Side chains and contacts in a nanobody designed against a Thermotogae endoribonuclease

An isoleucine in a proline-rich loop is the most distinctive residue of this site on a Thermotogae endoribonuclease, and the starting nanobody (VHH) met it with framework, CDR2 and CDR3 side chains. Structures and outcomes here were all computed, and none of the predicted effects on binding has been tested by experiment.

Target sequence: MKKIHNPEGVPQPIGPYSISNIFENLIFLSGQLPVENGELIKGDIKKETELIIKNIKTILETAGSSLDCVLKTTVFLKNMDDFGDMNEIYGKYFKNNPPARSAIQVAKLPKDSDIEIELIAYKK

Starting nanobody: EVQLVESGGGLVQPGGSLRLSCAASGSISSDSAMAWYRQAPGKGRELVAGILYDGSTNYADSVKGRFTISRDNAKNTLYLQMNSLRPEDTAVYYCAFYENAYAPGNAADYWGQGTLVTVSS

Backbone model:
């Protein structure tokens, strides 16, 4: 049976979705946008990437997991020209035993965001 | 663009009640949501309650059973009925508007200026 995991300290859902779902030891995260204090951060892909990863870290740690337990990430970019700057920050957090990854440019993201990251992880 | 004007804040004793209002200018879509956030001194803004266009609601655990969010789509007005108020409810309360509630990450598109609620004896 799946378990909803909606920890405090990260952006809270308003619509019909969960922050994350846990099934057995697998954790599925909704796509994260770079939101701080209810506001979307735009125009600075390095800051945006770091904010997303910090929110991801909080979600995982409150679920008994960690960034080292991430199995697969998917990075959605509005503009693939941002890949290098995104990857610089991403690499700081996923340096050891990095997860599998897809990175793609999309036509548009929610709120016209520059970046969105979703992932699958496991509980320790 | 949406403009939001909150009202109804004030000083109230513990156990008391207040009703906050937020008047929104602009059109309502079936994808929209509205919410109340609050910010206590020295803290970040936190979600208090949200409401979708269809009336579906969600509440922070700290206010469940005490606060009721509602909206009047015809008047573009959001309400927060706050009962059994406690000193820890003291904060500036902000109205927030979401043009599309279904976007992940729950970033508000527009914010009001805030209305102060003080709960003390």
């Amino acid at each position: 049976m799946k378990k909803i995991h909606n920890p405090e300290g990260v952006p809270q859902p308003i619509g019909p979705y969960s922050i994350s779902n846990i099934f057995e030891n697998l954790i599925f995260l909704s796509g994260q946008l770079p939101v701080e204090n209810g506001e979307l951060i735009k125009g600075d892909i390095k800051k945006e990437t770091e904010l997303i990863i910090k929110n991801i870290k909080t979600i995982l740690e409150t679920a008994g997991s960690s960034l080292d337990c991430v199995l697969k990430t998917t990075v959605f970019l509005k503009n693939m020209d941002d890949f290098g700057d995104m990857n610089e920050i991403y690499g700081k957090y996923f340096k050891n035993n990095p997860p599998a990854r897809s990175a793609i440019q999309v036509a548009k993201l929610p709120k016209d965001s520059d970046i969105e990251i979703e992932l699958i992880a496991y509980k320790k | 663009e949406v403009q939001l004007v909150e009202s109804g804040g004030g000083l109230v004793q513990p156990g008391g009640s207040l009703r906050l209002s937020c008047a929104a200018s602009g059109s309502i879509s079936s994808d929209s949501a509205m919410a109340w956030y609050r910010q206590a001194p020295g803290k970040g803004r936190e979600l208090v309650a949200g409401i979708l266009y269809d009336g579906s609601t969600n509440y922070a655990d700290s206010v469940k059973g005490r606060f009721t969010i509602s909206r009047d789509n015809a008047k573009n007005t959001l309400y927060l009925q706050m009962n059994s108020l406690r000193p820890e409810d003291t904060a500036v309360y902000y109205c927030a508007f979401y043009e599309n509630a279904y976007a992940p990450g729950n970033a508000a598109d527009y914010w009001g200026q805030g209305t102060l609620v003080t709960v003390s004896s």

Numbering runs sequentially along each chain and follows no antibody scheme. The isoleucine is target I14. Beyond it, the binder's CDR3 reached target Y17, V35, P110 and K111, while framework residues Y37, R45 and W111 lay against the target's N37–E39 loop. Each variant was made from the best design so far and compared with it on predicted binding.

Variant 1. L52V/N58D/Y98W edited the binder around target I14. L52 in CDR2 and Y98 in CDR3 had rested against that residue, while N58 in CDR2 only grazed it and target P13. The variant scored far below the starting design. It could not be placed on the target with confidence, so no contacts explain the loss or single out an edit.

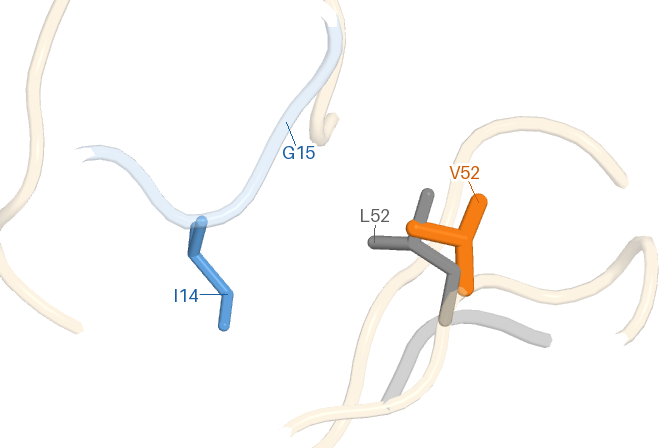
L52V beside target I14 and G15, with the old side chain gray, the new one orange and target residues blue. Only one of the repeated predictions is pictured each time, with dashes for its possible hydrogen bonds; the text counts only contacts that most of the models share.

Variant 2. A103G/P104N changed neighbouring CDR3 residues that both lay against target P110, with A103 also hydrogen bonding through its backbone to target Y17. This scored above the starting design, and both edits were carried forward. G103 made only faint contact, but N104 lay against target Y17 and hydrogen bonded to the backbone of target G31. A more flexible loop may have let position 104 reach this new surface, although contacts with target G15 and P16 were lost.

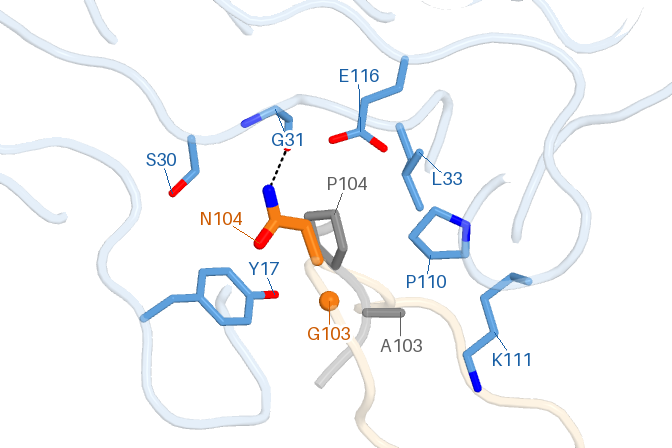
A103G/P104N near target Y17, G31, L33 and P110.

Variant 3. In L52M/A107I, the old leucine had touched target I14 and G15. The CDR3 alanine had touched target V35, E39 and L40, with a backbone hydrogen bond to target K111. The score fell far below the best design so far. M52 kept the leucine's contacts and I107 lost only E39, but the framework lost its packing on target G38 and its hydrogen bonds to target N37. The branched isoleucine may have pushed that loop away.

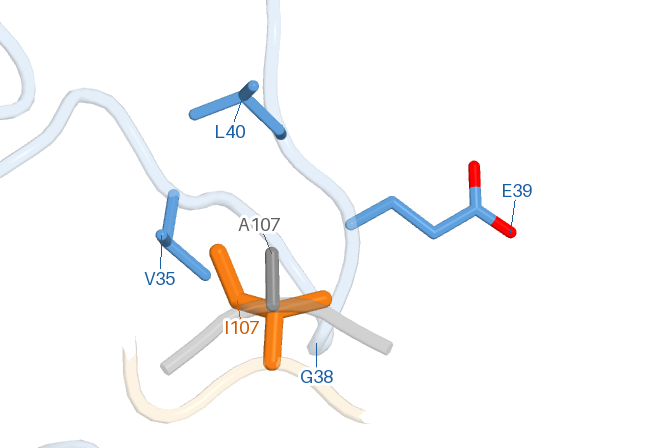
A107I beside target V35, G38, E39 and L40.

Variant 4. N58S/G105P/N106P replaced a CDR2 asparagine that now hydrogen bonded to the backbone of target P13, along with two CDR3 residues that merely brushed the target. It scored above the best design so far and took its place. S58 kept the hydrogen bond, P105 settled against target P11 and V35, and P106 met target I14. Binder G103 also gained a backbone hydrogen bond to target Y17. The prolines plausibly stiffened the loop while giving these nonpolar residues a matching surface.

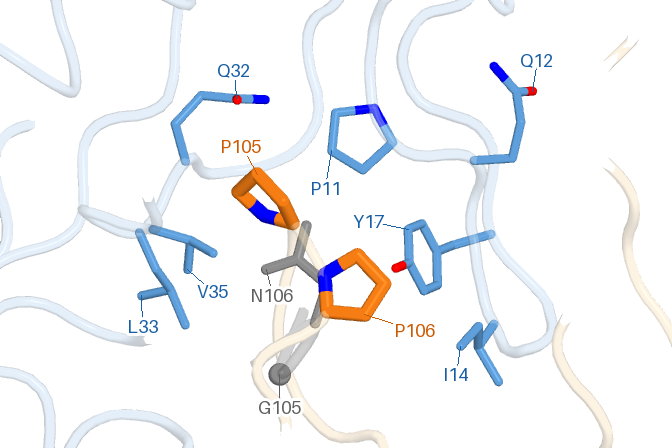
G105P/N106P among target P11, I14, Y17 and V35.

Variant 5. N104P/P106N restored two starting residues. N104 had been packing against and hydrogen bonding to target Y17, with a backbone hydrogen bond to target L33, and P106 had covered target I14. The result was far below the best design so far. P104 touched target Y17 and S30 but lost both hydrogen bonds. N106 found polar partners in target Y17 and K111 but left I14, and binder S58 lost its bond to target P13. The new polar contacts apparently did not repay these losses.

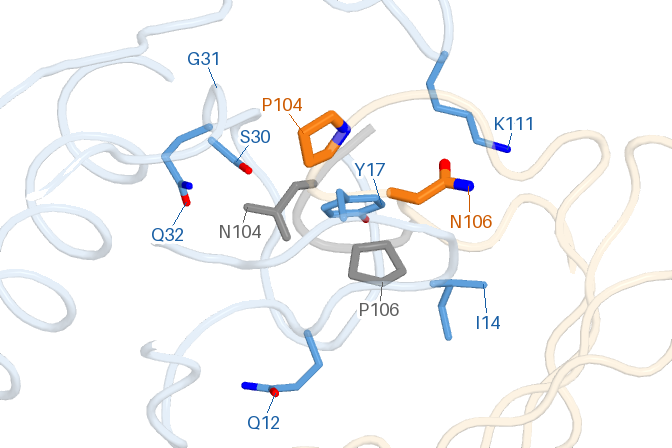
N104P/P106N near target I14, Y17, S30 and K111.

Variant 6. A107Y/D109L altered the end of CDR3, where A107 sat against target V35 and L40 with its backbone bonded to target K111, and D109 formed a salt bridge with that lysine. It scored far below the best design so far, and no reliable binding pose emerged. Crowding at 107 and the lost charge at 109 are both plausible causes.

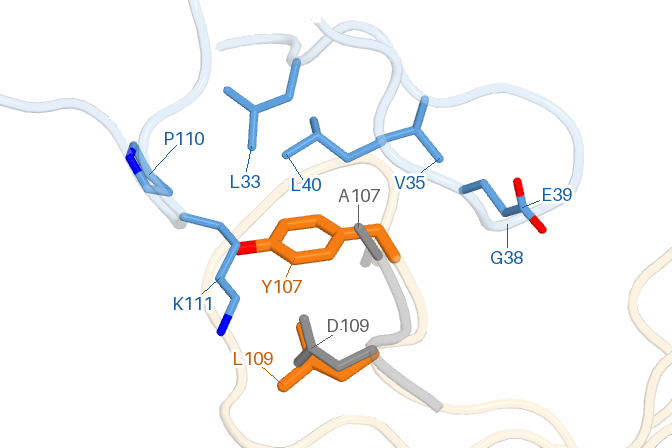
A107Y/D109L with target V35, L40, P110 and K111.

Variant 7. L52V/P105W replaced the leucine on target I14 and the proline on target P11 and V35. The pair scored far below the best design so far, with no trustworthy placement on the target. Tryptophan may be too large for the proline's space, but L52V was also in variant 1, which lacked a reliable pose too.

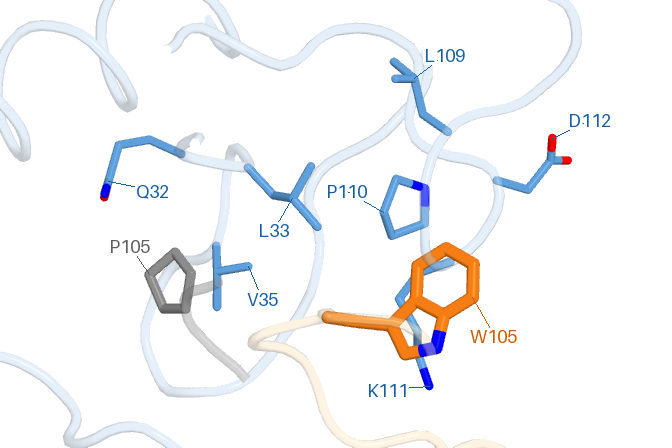
P105W, with the variant laid onto the earlier design's pose, near target Q32, L33, V35 and K111.

Variant 8. L52F/N100D changed the same leucine on target I14, plus a CDR3 asparagine whose backbone hydrogen bonded to target K111. This one came in below the best design so far. D100 kept the backbone bond without forming a salt bridge, and F52 touched target G15 in place of I14. Glycine offers a ring little to pack against, which may account for the drop.

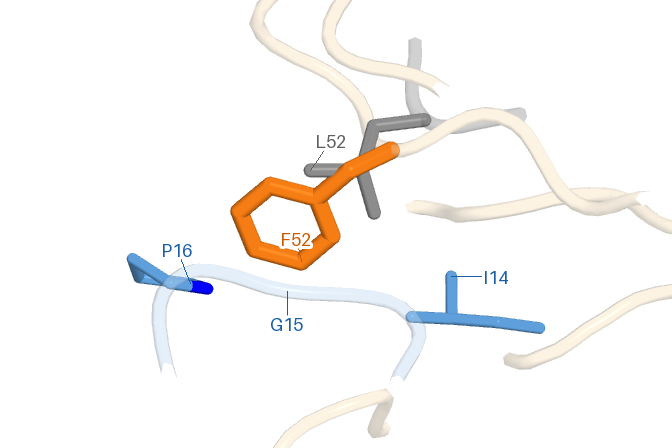
L52F beside target I14, G15 and P16.

Variant 9. Y98M/N104Y replaced the tyrosine against target I14 and the asparagine bonded to target Y17 and L33. The variant scored above the best design so far, and both edits were kept. M98 still touched I14. Y104 retained the backbone bond to L33, packed among target P11, Y17, I19 and Q32, and hydrogen bonded to the backbone of P11. A ring with a polar tip seems suited to this pocket, which offers nonpolar walls and a backbone partner, though M98 may also have contributed.

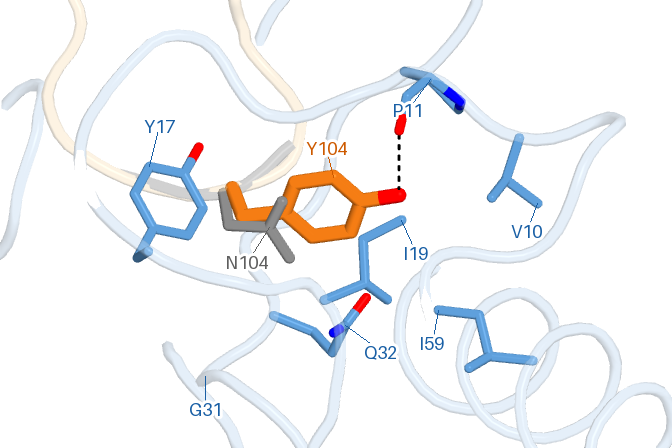
N104Y among target P11, Y17, I19 and Q32.

Variant 10. Y102L/Y104L put leucines in place of two CDR3 tyrosines, one resting on target P110 and the other in the pocket beside target Y17. Its score was below the best design so far. L102 still touched P110. L104 packed against target P13, Y17 and I19 but lost Q32 and both the packing and the hydrogen bond at P11. Leucine probably supplied only the nonpolar part of what tyrosine offered.

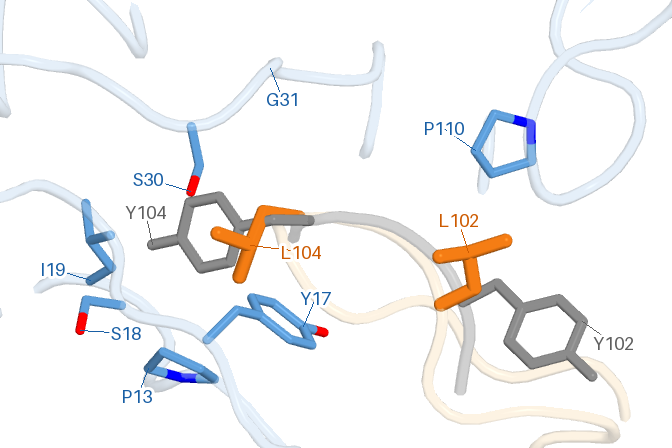
Y102L/Y104L near target P13, Y17, I19 and P110.

Variant 11. Y104V/D109E edited the pocket tyrosine and the aspartate paired with target K111. It scored far below the best design so far. E109 preserved the salt bridge, whereas V104 touched target Y17, S30 and Q32 without reaching P11 or I19. An underfilled pocket is the likelier explanation, although the longer acid was not tested alone.

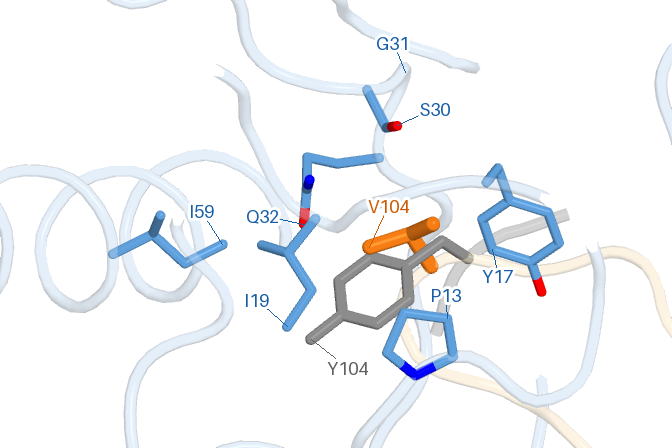
Y104V beside target Y17, I19, S30 and Q32.

Variant 12. G103W/Y104W replaced the glycine, whose backbone bonded to target Y17, together with the pocket tyrosine. The score dropped far below the best design so far. Yet W104 kept the tyrosine's hydrogen bonds and reached target V10 and I59, and W103 added packing on target L33, P110 and K111. Elsewhere, binder N100 lost its bond to K111 and binder S58 left target I14. The contacts do not readily explain so large a fall, though two adjacent tryptophans may have strained the loop.

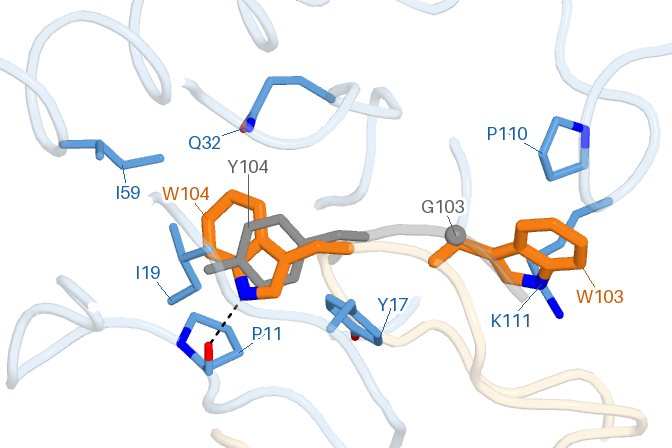
G103W/Y104W among target P11, Y17, I59, P110 and K111.

Variant 13. S58N/Y104P changed the serine, which bonded to target P13 and touched target I14, and the tyrosine that reached target P11 and I19. The variant landed far below the best design so far. N58 kept the hydrogen bond but not the packing. P104 lay against target Y17 and S30, and the backbone bonds from binder N100 and G103 disappeared. Proline probably left the pocket largely empty and disturbed the neighbouring backbone.

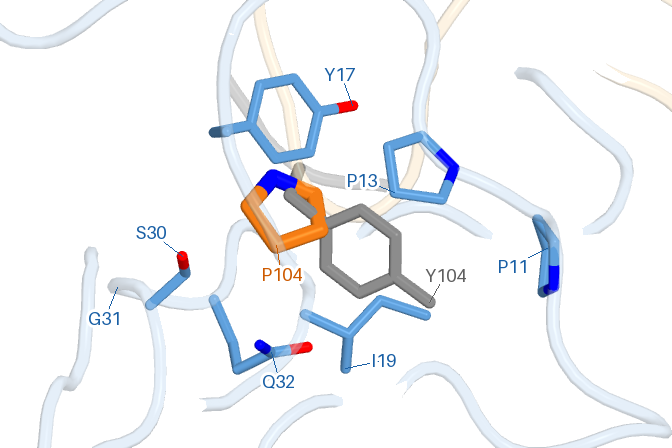
Y104P near target P11, Y17, I19 and S30.

Variant 14. S58I/P106I/A108Y enlarged the serine at target P13 and I14, the proline on I14, and a CDR3 alanine whose backbone bonded to target G38. Together they scored far below the best design so far. I106 engaged target Q12 and I14 and Y108 packed on G38, but I58 made no lasting contact. The binder shifted, with R45 losing contacts to target N37 and L47 leaving target I14. The added bulk may not have fitted the earlier pose.

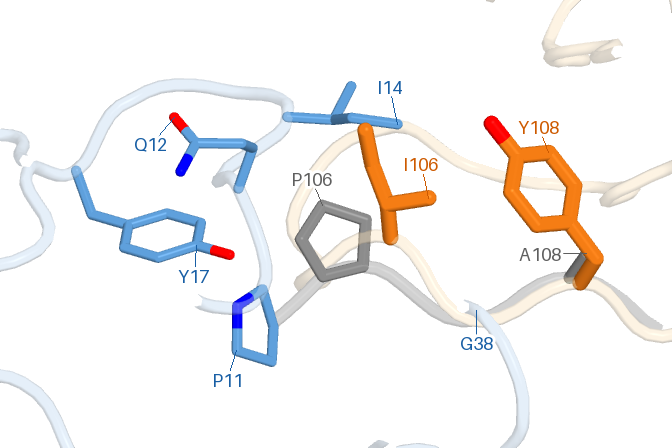
P106I/A108Y beside target Q12, I14 and G38.

Variant 15. S58N/Y104N/A108M replaced the serine at target P13 and I14, the pocket tyrosine and the alanine bonded to target G38. This combination scored far below the best design so far. N58 and M108 kept the hydrogen bonds at their positions, but N58 left I14, and N104 retained only target Y17 and the backbone bond to target L33. The lost pocket contacts suggest that tyrosine had mattered in variant 9.

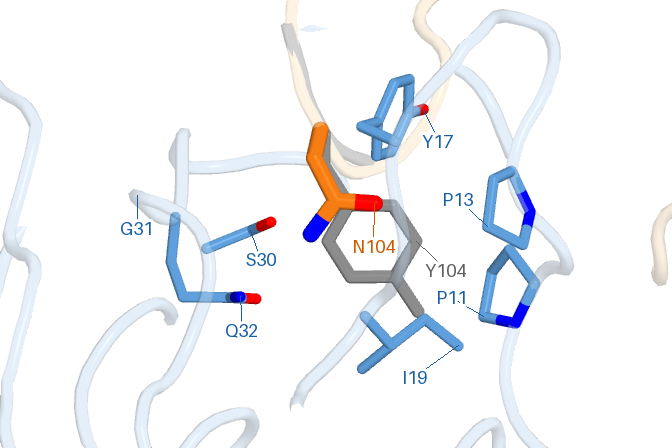
Y104N near target P11, Y17, I19 and Q32.

Variant 16. S58A/Y104R/D109T edited the serine bonded to target P13, the tyrosine bonded to target P11 and the aspartate paired with target K111. It scored far below the best design so far. All three of those polar interactions were lost. R104 instead bonded to the backbone of target G31 and formed a salt bridge with target E116, leaving P11 and I19. The new charge pair apparently could not offset the combined losses.

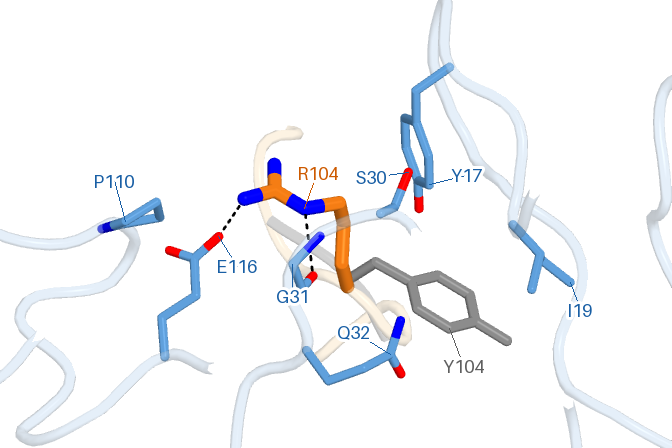
Y104R near target Y17, I19, G31 and E116.

The best design overall was variant 9, which differed from the start by N58S/Y98M/A103G/P104Y/G105P/N106P. It scored far above the starting design, and its interface was predicted with confidence.

Final nanobody: EVQLVESGGGLVQPGGSLRLSCAASGSISSDSAMAWYRQAPGKGRELVAGILYDGSTSYADSVKGRFTISRDNAKNTLYLQMNSLRPEDTAVYYCAFMENAYGYPPAADYWGQGTLVTVSS

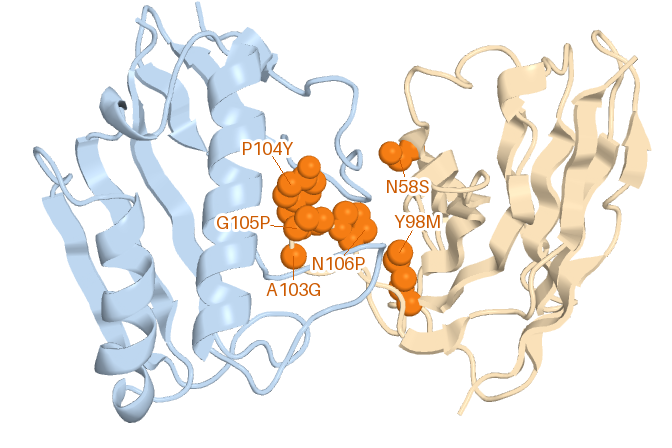
The final complex, with the target pale blue, the binder pale orange and side chains that differ from the start shown as orange spheres.

Because edits always came in groups, the preferences at single positions are inferences. The predictions favored tyrosine at binder position 104, filling the pocket of target P11, Y17, I19 and Q32 and hydrogen bonding to the P11 backbone. Of the variants that replaced it, the one with leucine lost least. Around it they favored glycine at 103 and prolines at 105 and 106, the latter two covering target P11, V35 and I14.

Target I14 was best served by compact nonpolar packing from binder L47, L52, M98, A101 and P106, with a small serine at 58 bonding to the adjacent P13 backbone. On the other side, the predictions favored keeping alanines at binder 107 and 108, aspartate at 109 opposite target K111, and framework Y37, R45 and W111 against the target's N37–E39 loop. They disfavored variants that replaced binder L52, added bulk at 103 or 105–108, or removed the charge at 109. Extra local contacts did not raise the score when framework contacts or CDR3 backbone bonds were lost along the way.